The target is a UBC core domain-containing protein from green plants: MKWKCHIPGKQATDWEGGFYPLTMEFSEDYPTKPPKCKFPAGFFHPNIYPSGTVCLSILNEDEGWRPSITIKQLLLGIQELLDTPNPGSPAQSDAFVLFTQQKAEYVKKVKRQAASYPPPS

The starting design is a 65-residue minibinder: QHRLEIPIRTPNEGARAELARLAYELLDSGIRDGARFREIYRKMKENRAEIHFRIDGQPFIMYAQ

Computed backbone of the complex, before any changes:
Amino acid sequence: MKWKCHIPGKQATDWEGGFYPLTMEFSEDYPTKPPKCKFPAGFFHPNIYPSGTVCLSILNEDEGWRPSITIKQLLLGIQELLDTPNPGSPAQSDAFVLFTQQKAEYVKKVKRQAASYPPPS
Amino acid sequence: QHRLEIPIRTPNEGARAELARLAYELLDSGIRDGARFREIYRKMKENRAEIHFRIDGQPFIMYAQ
């Protein structure tokens, strides 16, 4: 079962103005197992794999997933992750290196990406 | 406490009120039953429903593929 979502960048962050496509794929074992969540392949973020797969503890059956977590809470958690990268979970080198070592270039790339995902006209 | 507002877009106007109730169940109440989740997915897909919802005024979209 696959759901298409669009998540807005949070107000007062470098992600503001972007409307980011996300797929949530639910197995037959949901809510026992979390959904697999993906942004587009190549999406720029330190905790998002090159495939687009979101690395987040509440999406990991072996970490923070609980069956009581609602889809609203998942979407809010993913939105919060955008502006609050987890330094303990590097998922792509490009964004992670910029986030840790070249913050001005990181912010430029975040804002450029936000402009490439405008809300629908 | 996040405010949730759920307008539904669907070509099936007669189903809109039921789909809105299902969207609140899907997003806010928590799904404890996989069979119920699959039923909601099927109904949303059959009715080509787009869930255009707001959390604290922020617009989100969600639909079954």
């Amino acid at each position: 079962m696959k759901w298409k979502c669009h998540i807005p960048g949070k107000q007062a962050t470098d992600w503001e103005g972007g409307f980011y496509p996300l797929t949530m794929e639910f197995s037959e074992d949901y809510p026992t197992k979390p959904p697999k969540c993906k942004f587009p392949a190549g999406f720029f973020h330190p905790n998002i794999y090159p495939s687009g797969t979101v690395c987040l503890s509440i999406l990991n059956e072996d970490e923070g997933w609980r069956p009581s977590i609602t889809i609203k809470q998942l979407l809010l958690g993913i939105q919060e992750l955008l502006d609050t990268p987890n330094p303990g979970s590097p998922a792509q080198s490009d964004a992670f290196v910029l986030f840790t070592q070249q913050k001005a270039e990181y912010v430029k790339k975040v804002k450029r990406q936000a402009a490439s995902y405008p809300p629908p006209s | 406490q996040h405010r949730l507002e759920i307008p539904i877009r669907t070509p099936n106007e007669g189903a809109r009120a039921e789909l809105a109730r299902l969207a609140y169940e899907l997003l806010d109440s928590g799904i404890r039953d996989g069979a119920r989740f699959r039923e909601i997915y099927r109904k949303m897909k059959e009715n080509r429903a787009e869930i255009h919802f707001r959390i604290d005024g922020q617009p989100f979209i969600m639909y079954a593929q």

The site combines a strand edge with a neighbouring helix. The binder's third strand pairs with the backbone of target Lys2, Lys4 and His6, while its two helices help enclose target Trp3 and Ile71. Other binder side chains cover Lys72, Leu75 and Leu76 on the target helix. All structures here are modelled, and every verdict on binding is a prediction drawn from them rather than a measurement.

## Candidate 1: position 58

Glutamate in place of Gln58 renders the binder neither more nor less potent in predicted binding. This third-strand residue keeps its hydrogen bond to target Gln79 and now also reaches target Gln11, bonding to its backbone. The cost of partly desolvating a carboxylate may cancel that gain. The starting sequence remains the working design.

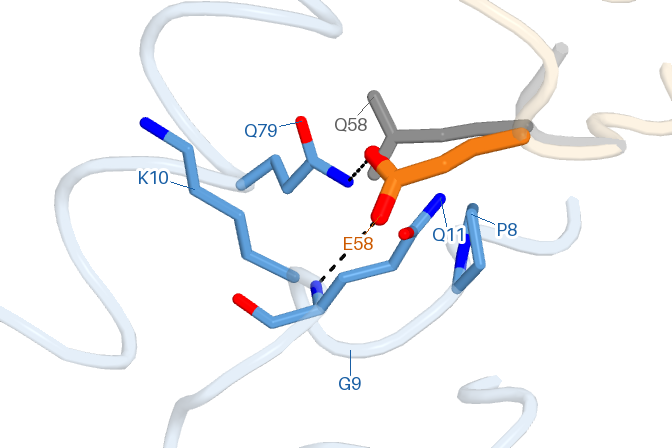
Glutamate (orange) in place of binder Gln58 (gray), with target residues including Gln11 and Gln79 in blue. Dashes in these pictures mark polar contacts in a single prediction; only those that persist from model to model count as bonds in the text.

## Candidate 2: position 59

Assessed for binding, the variant with phenylalanine in place of Pro59 is predicted to hold the target as strongly as the working design. The third-strand proline only grazes target Pro8 and Phe19, whereas the new ring rests against Phe19. That aromatic contact brings no evident advantage, and proline stays.

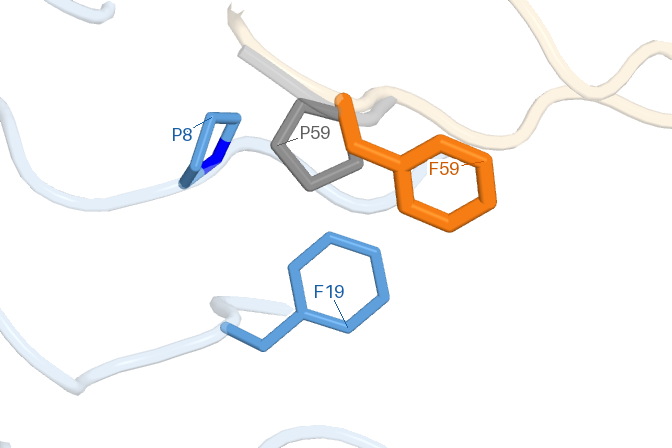
Phenylalanine in place of binder Pro59, beside target Pro8 and Phe19.

## Candidate 3: positions 30 and 64

Prolines in place of Gly30 and Ala64 are flagged for a predicted affinity gain. In the loop between the binder's helices, glycine hardly reaches target Thr70, while proline lies against both Ser68 and Thr70. At the end of the third strand, Pro64 meets target Trp3 as alanine does. Binder Tyr41 loses its packing against target Lys2 but keeps their hydrogen bond.

Proline restricts the backbone, so either substitution could lower the cost of ordering the binder, and Pro30 adds contact surface too. Neither is tested alone, so the credit belongs to the pair. Both enter the working design.

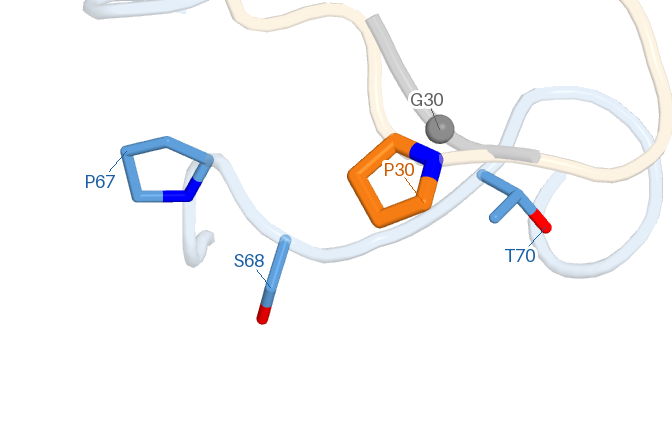
Proline in place of binder Gly30, with target Pro67, Ser68 and Thr70.

## Candidate 4: positions 41 and 64

With glutamate in place of Tyr41 and valine in place of Pro64, the binder is expected to match the working design. On the second helix, Glu41 stays against target Met1 and Trp3, trading tyrosine's hydrogen bond to the Lys2 backbone for one to Trp3. Val64 touches both Met1 and Trp3. Target Met1 also gains binder Lys45 as a neighbour while losing Phe37 and Arg38. These exchanges seem to balance, and neither substitution is kept.

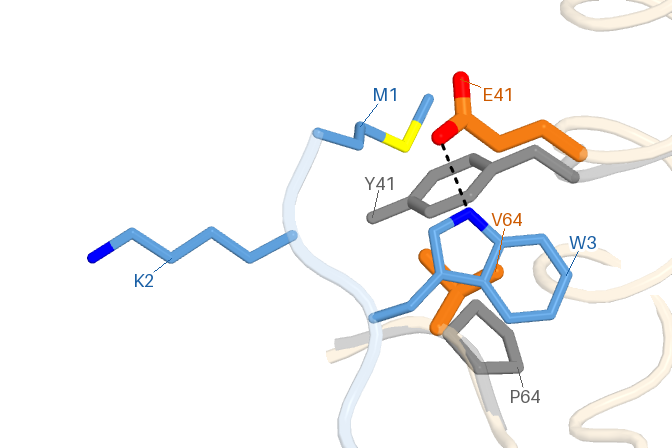
Glutamate and valine in place of binder Tyr41 and Pro64, around target Met1, Lys2 and Trp3.

## Candidate 5: position 37

Tyrosine in place of Phe37 leaves predicted binding potency about where it is. Either ring reaches from the second helix to target Met1, Phe26 and Tyr30, but tyrosine hydrogen-bonds to Trp3 where phenylalanine makes a nonpolar contact. The patch apparently accepts a hydroxyl without rewarding it, and Phe37 remains.

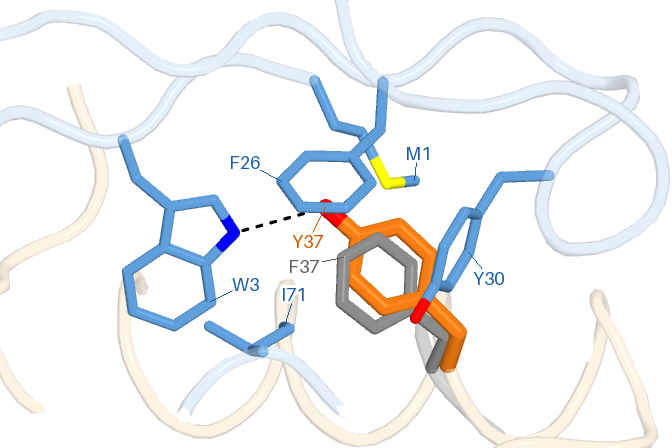
Tyrosine in place of binder Phe37, among target Met1, Trp3, Phe26, Tyr30 and Ile71.

## Candidate 6: position 28

The variant with asparagine in place of Asp28 is computed to bind as strongly as the working design. Removing this charge from the first helix breaks the salt bridge to target Lys72, and binder Leu4 also loses touch with that lysine. Surface ion pairs often contribute little because water competes for both partners, which may apply here. Asp28 is retained.

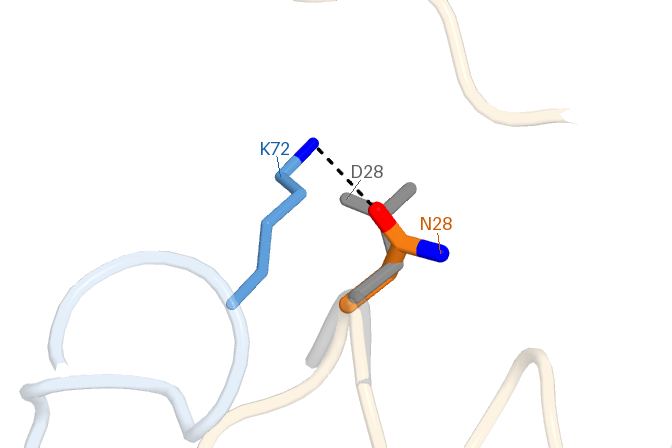
Asparagine in place of binder Asp28, near target Lys72.

## Candidate 7: positions 29 and 63

Threonine in place of Ser29 and phenylalanine in place of Tyr63 register as neutral for predicted affinity. Loop residue 29 only skims target Thr70 in either form. On the third strand, Phe63 preserves both the backbone pairing and the packing with target Lys4, suggesting that the tyrosine hydroxyl is dispensable. Neither is carried forward.

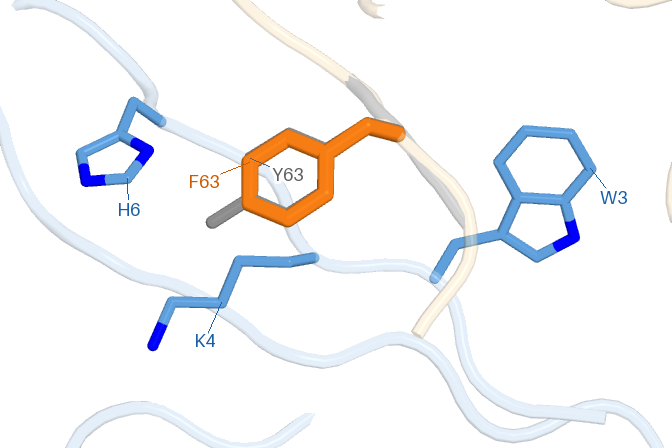
Phenylalanine in place of binder Tyr63, alongside target Trp3, Lys4 and His6.

## Candidate 8: positions 32 and 64

With phenylalanine in place of Arg32 and leucine in place of Pro64, the binder is predicted to underperform the working design. The loop arginine only brushes target Pro31, whereas phenylalanine settles against Pro67 and Ser68. Leu64 still meets target Trp3. Elsewhere, binder Ile31 leaves target Tyr30, binder Phe37 leaves Trp3, and binder Tyr41 loses its bond to the Lys2 backbone. The new loop contact may pull its neighbours out of position, though the leucine could also be responsible. Both are dropped.

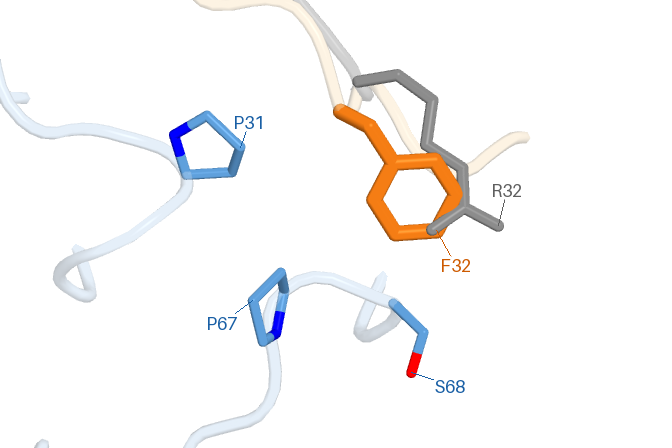
Phenylalanine in place of binder Arg32, with target Pro31, Pro67 and Ser68.

## Candidate 9: positions 26 and 55

Arginine in place of Leu26 and valine in place of Ile55 render the binder far less potent in modelled binding. Leu26, on the first helix, fits against target Trp3 and Ile71; arginine gives up Trp3 and scarcely reaches Ile71. On the second strand, valine keeps isoleucine's contacts with target Lys72 and Leu76. A charge introduced into a hydrophobic patch is the likelier cause, although the pair does not isolate it. The working design is unchanged.

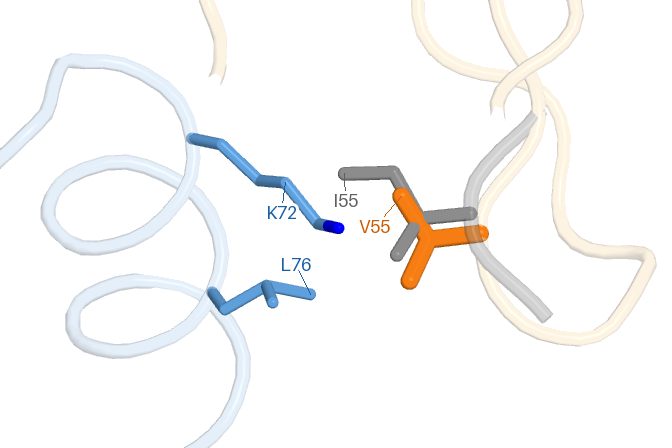
Valine in place of binder Ile55, beside target Lys72 and Leu76.

## Candidate 10: positions 41 and 65

The variant with isoleucine in place of Tyr41 and tyrosine in place of Gln65 is predicted to bind less strongly than the working design. Ile41 still touches target Met1 and Trp3, but its side chain cannot bond to the Lys2 backbone. The terminal Tyr65 keeps glutamine's contacts and adds Trp3, while binder Phe37 and Met44 both lose that tryptophan.

Glu41 also forfeits the Lys2 bond, without a net penalty, so that loss alone is a poor explanation. Having no polar partner at position 41, or disturbing the fit around Trp3, is more plausible. Neither substitution is kept.

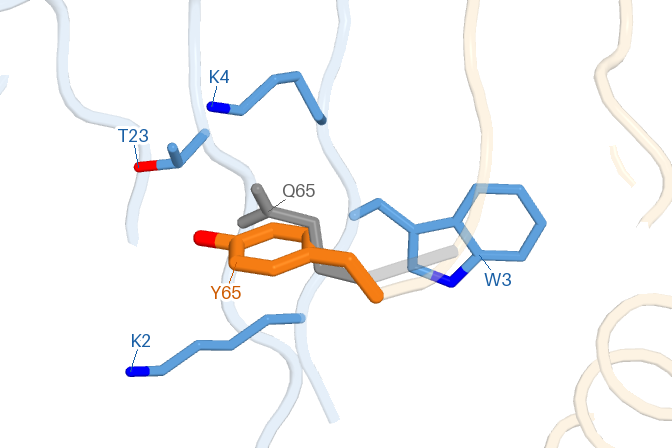
Tyrosine in place of binder Gln65, with target Lys2, Trp3, Lys4 and Thr23.

## Candidate 11: position 65

Asparagine in place of Gln65 is flagged as making little difference to predicted affinity. The residue keeps its backbone pairing with target Lys2 and its contacts with Lys2 and Lys4, and adds a hydrogen bond to Lys4. At a presumably mobile chain end, such a bond may be worth little. Gln65 stays.

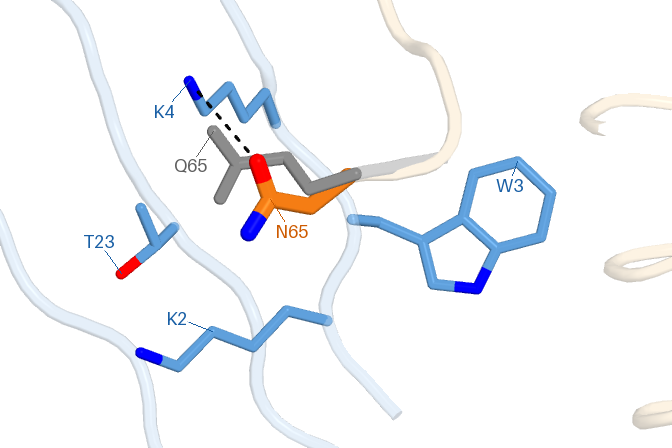
Asparagine in place of binder Gln65, near target Lys2, Trp3 and Lys4.

## Candidate 12: position 38

With histidine in place of Arg38, the binder matches the working design in the prediction. Both side chains lean from the second helix onto target Met1, so this contact seems to need neither arginine's length nor its full charge. Arg38 remains.

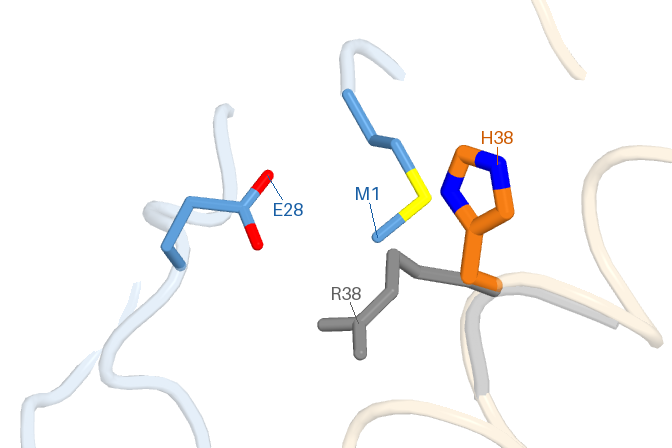
Histidine in place of binder Arg38, with target Met1 and Glu28.

## Candidate 13: positions 26 and 61

Tryptophan in place of Leu26 and valine in place of Ile61 make for a less potent binder, as computed. The indole keeps leucine's contacts with target Trp3 and Ile71 and extends to target Phe26, but binder Phe37 loses Trp3, which suggests crowding. On the third strand, Val61 retains the backbone pairing with target His6 and the contact with Phe19, though it has less nonpolar surface to offer. Either could contribute, and both are discarded.

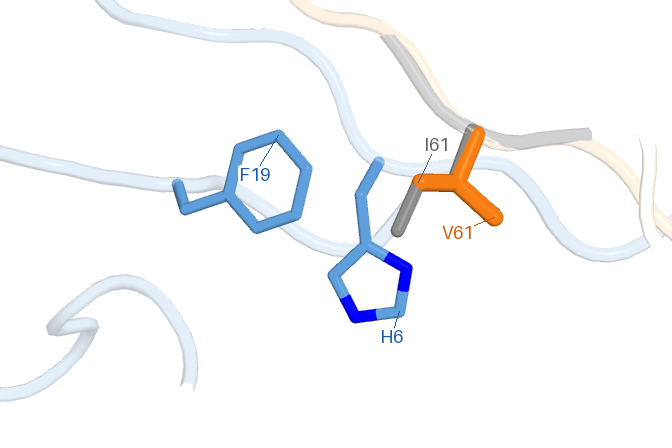
Valine in place of binder Ile61, beside target His6 and Phe19.

## Candidate 14: positions 38 and 61

Assessed for binding, the variant with isoleucine in place of Arg38 and glutamate in place of Ile61 is predicted to be far weaker than the working design. Ile38 maintains the contact with target Met1. Glu61 keeps the strand pairing and even adds a hydrogen bond to target His6, but brings a carboxylate near the nonpolar ring of Phe19. Binder Pro30 also slips off target Thr70.

Since position 38 tolerates histidine, suspicion falls mainly on partial burial of the glutamate's charge, though Ile38 is not cleared. Neither is adopted.

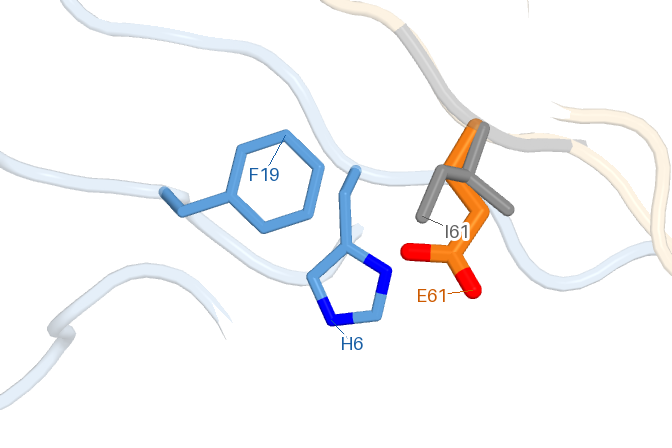
Glutamate in place of binder Ile61, with target His6 and Phe19.

## Candidate 15: position 29

Glutamate in place of Ser29 signals no real change in predicted affinity. Like serine and threonine, it makes only glancing contact with target Thr70, so its charge can probably stay in water. Ser29 is retained.

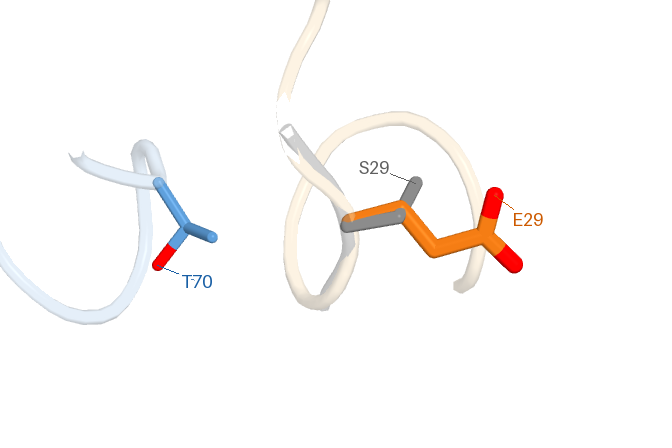
Glutamate in place of binder Ser29, near target Thr70.

## Candidate 16: position 7

With asparagine in place of Pro7, the binder is predicted to outperform the working design. Neither residue makes lasting contact with the target from this first-strand position. Nearer the N-terminus, the backbone of binder His2 regains a hydrogen bond to target Lys72 seen in the starting design, while binder Leu4 loses contact with that lysine.

These shifts do not clearly explain the gain. Replacing proline restores a backbone NH and might let the strand sit more comfortably, but that is conjecture. Asn7 joins the working design.

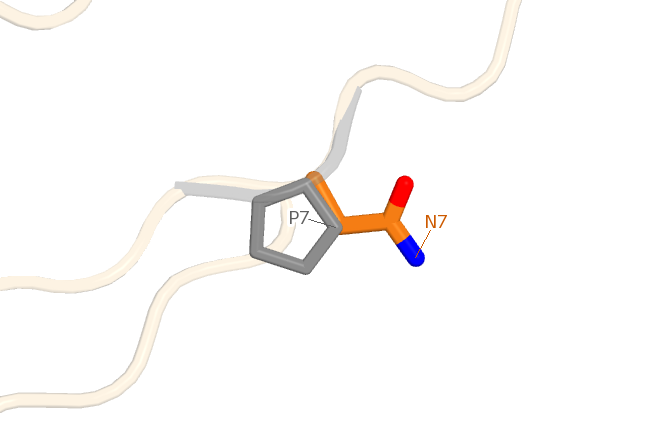
Asparagine in place of binder Pro7, with no target residue near enough to show.

## The final design

The best design carries Asn7, Pro30 and Pro64, and is predicted to bind far better than the start, with a confidently modelled interface. Its sequence is: QHRLEINIRTPNEGARAELARLAYELLDSPIRDGARFREIYRKMKENRAEIHFRIDGQPFIMYPQ

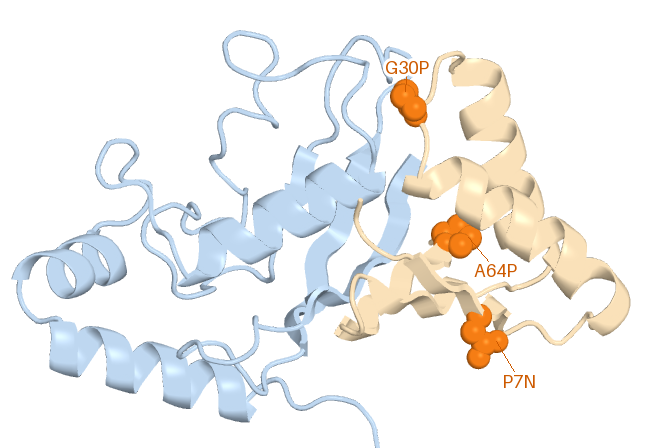
The final complex, with the target pale blue, the binder pale orange and the side chains that differ from the start as orange spheres.

## What this target wants

The predictions favor a binder that pairs its backbone with target His6, Lys4 and Lys2 through positions 61, 63 and 65, and covers the adjoining surface with hydrophobic side chains. Medium-sized aliphatic residues fare best at 26 and 61: leucine against target Trp3 and Ile71, and isoleucine against target Phe19. Position 37 suits an aromatic ring that stays engaged with Trp3, and position 41 a side chain that can both pack and hydrogen-bond. Binder Met44, Phe53, Phe60 and Met62, never varied here, complete the nonpolar face along with Ile55.

The predictions also favor prolines at 30 and 64 together, and asparagine over proline at 7. Changing polar contacts at 28, 58 or 65 makes little difference. What they argue against, always on the evidence of paired substitutions, is charge at 26 or 61 above all, followed by bulky replacements that gain a contact of their own while separating binder Phe37 from target Trp3.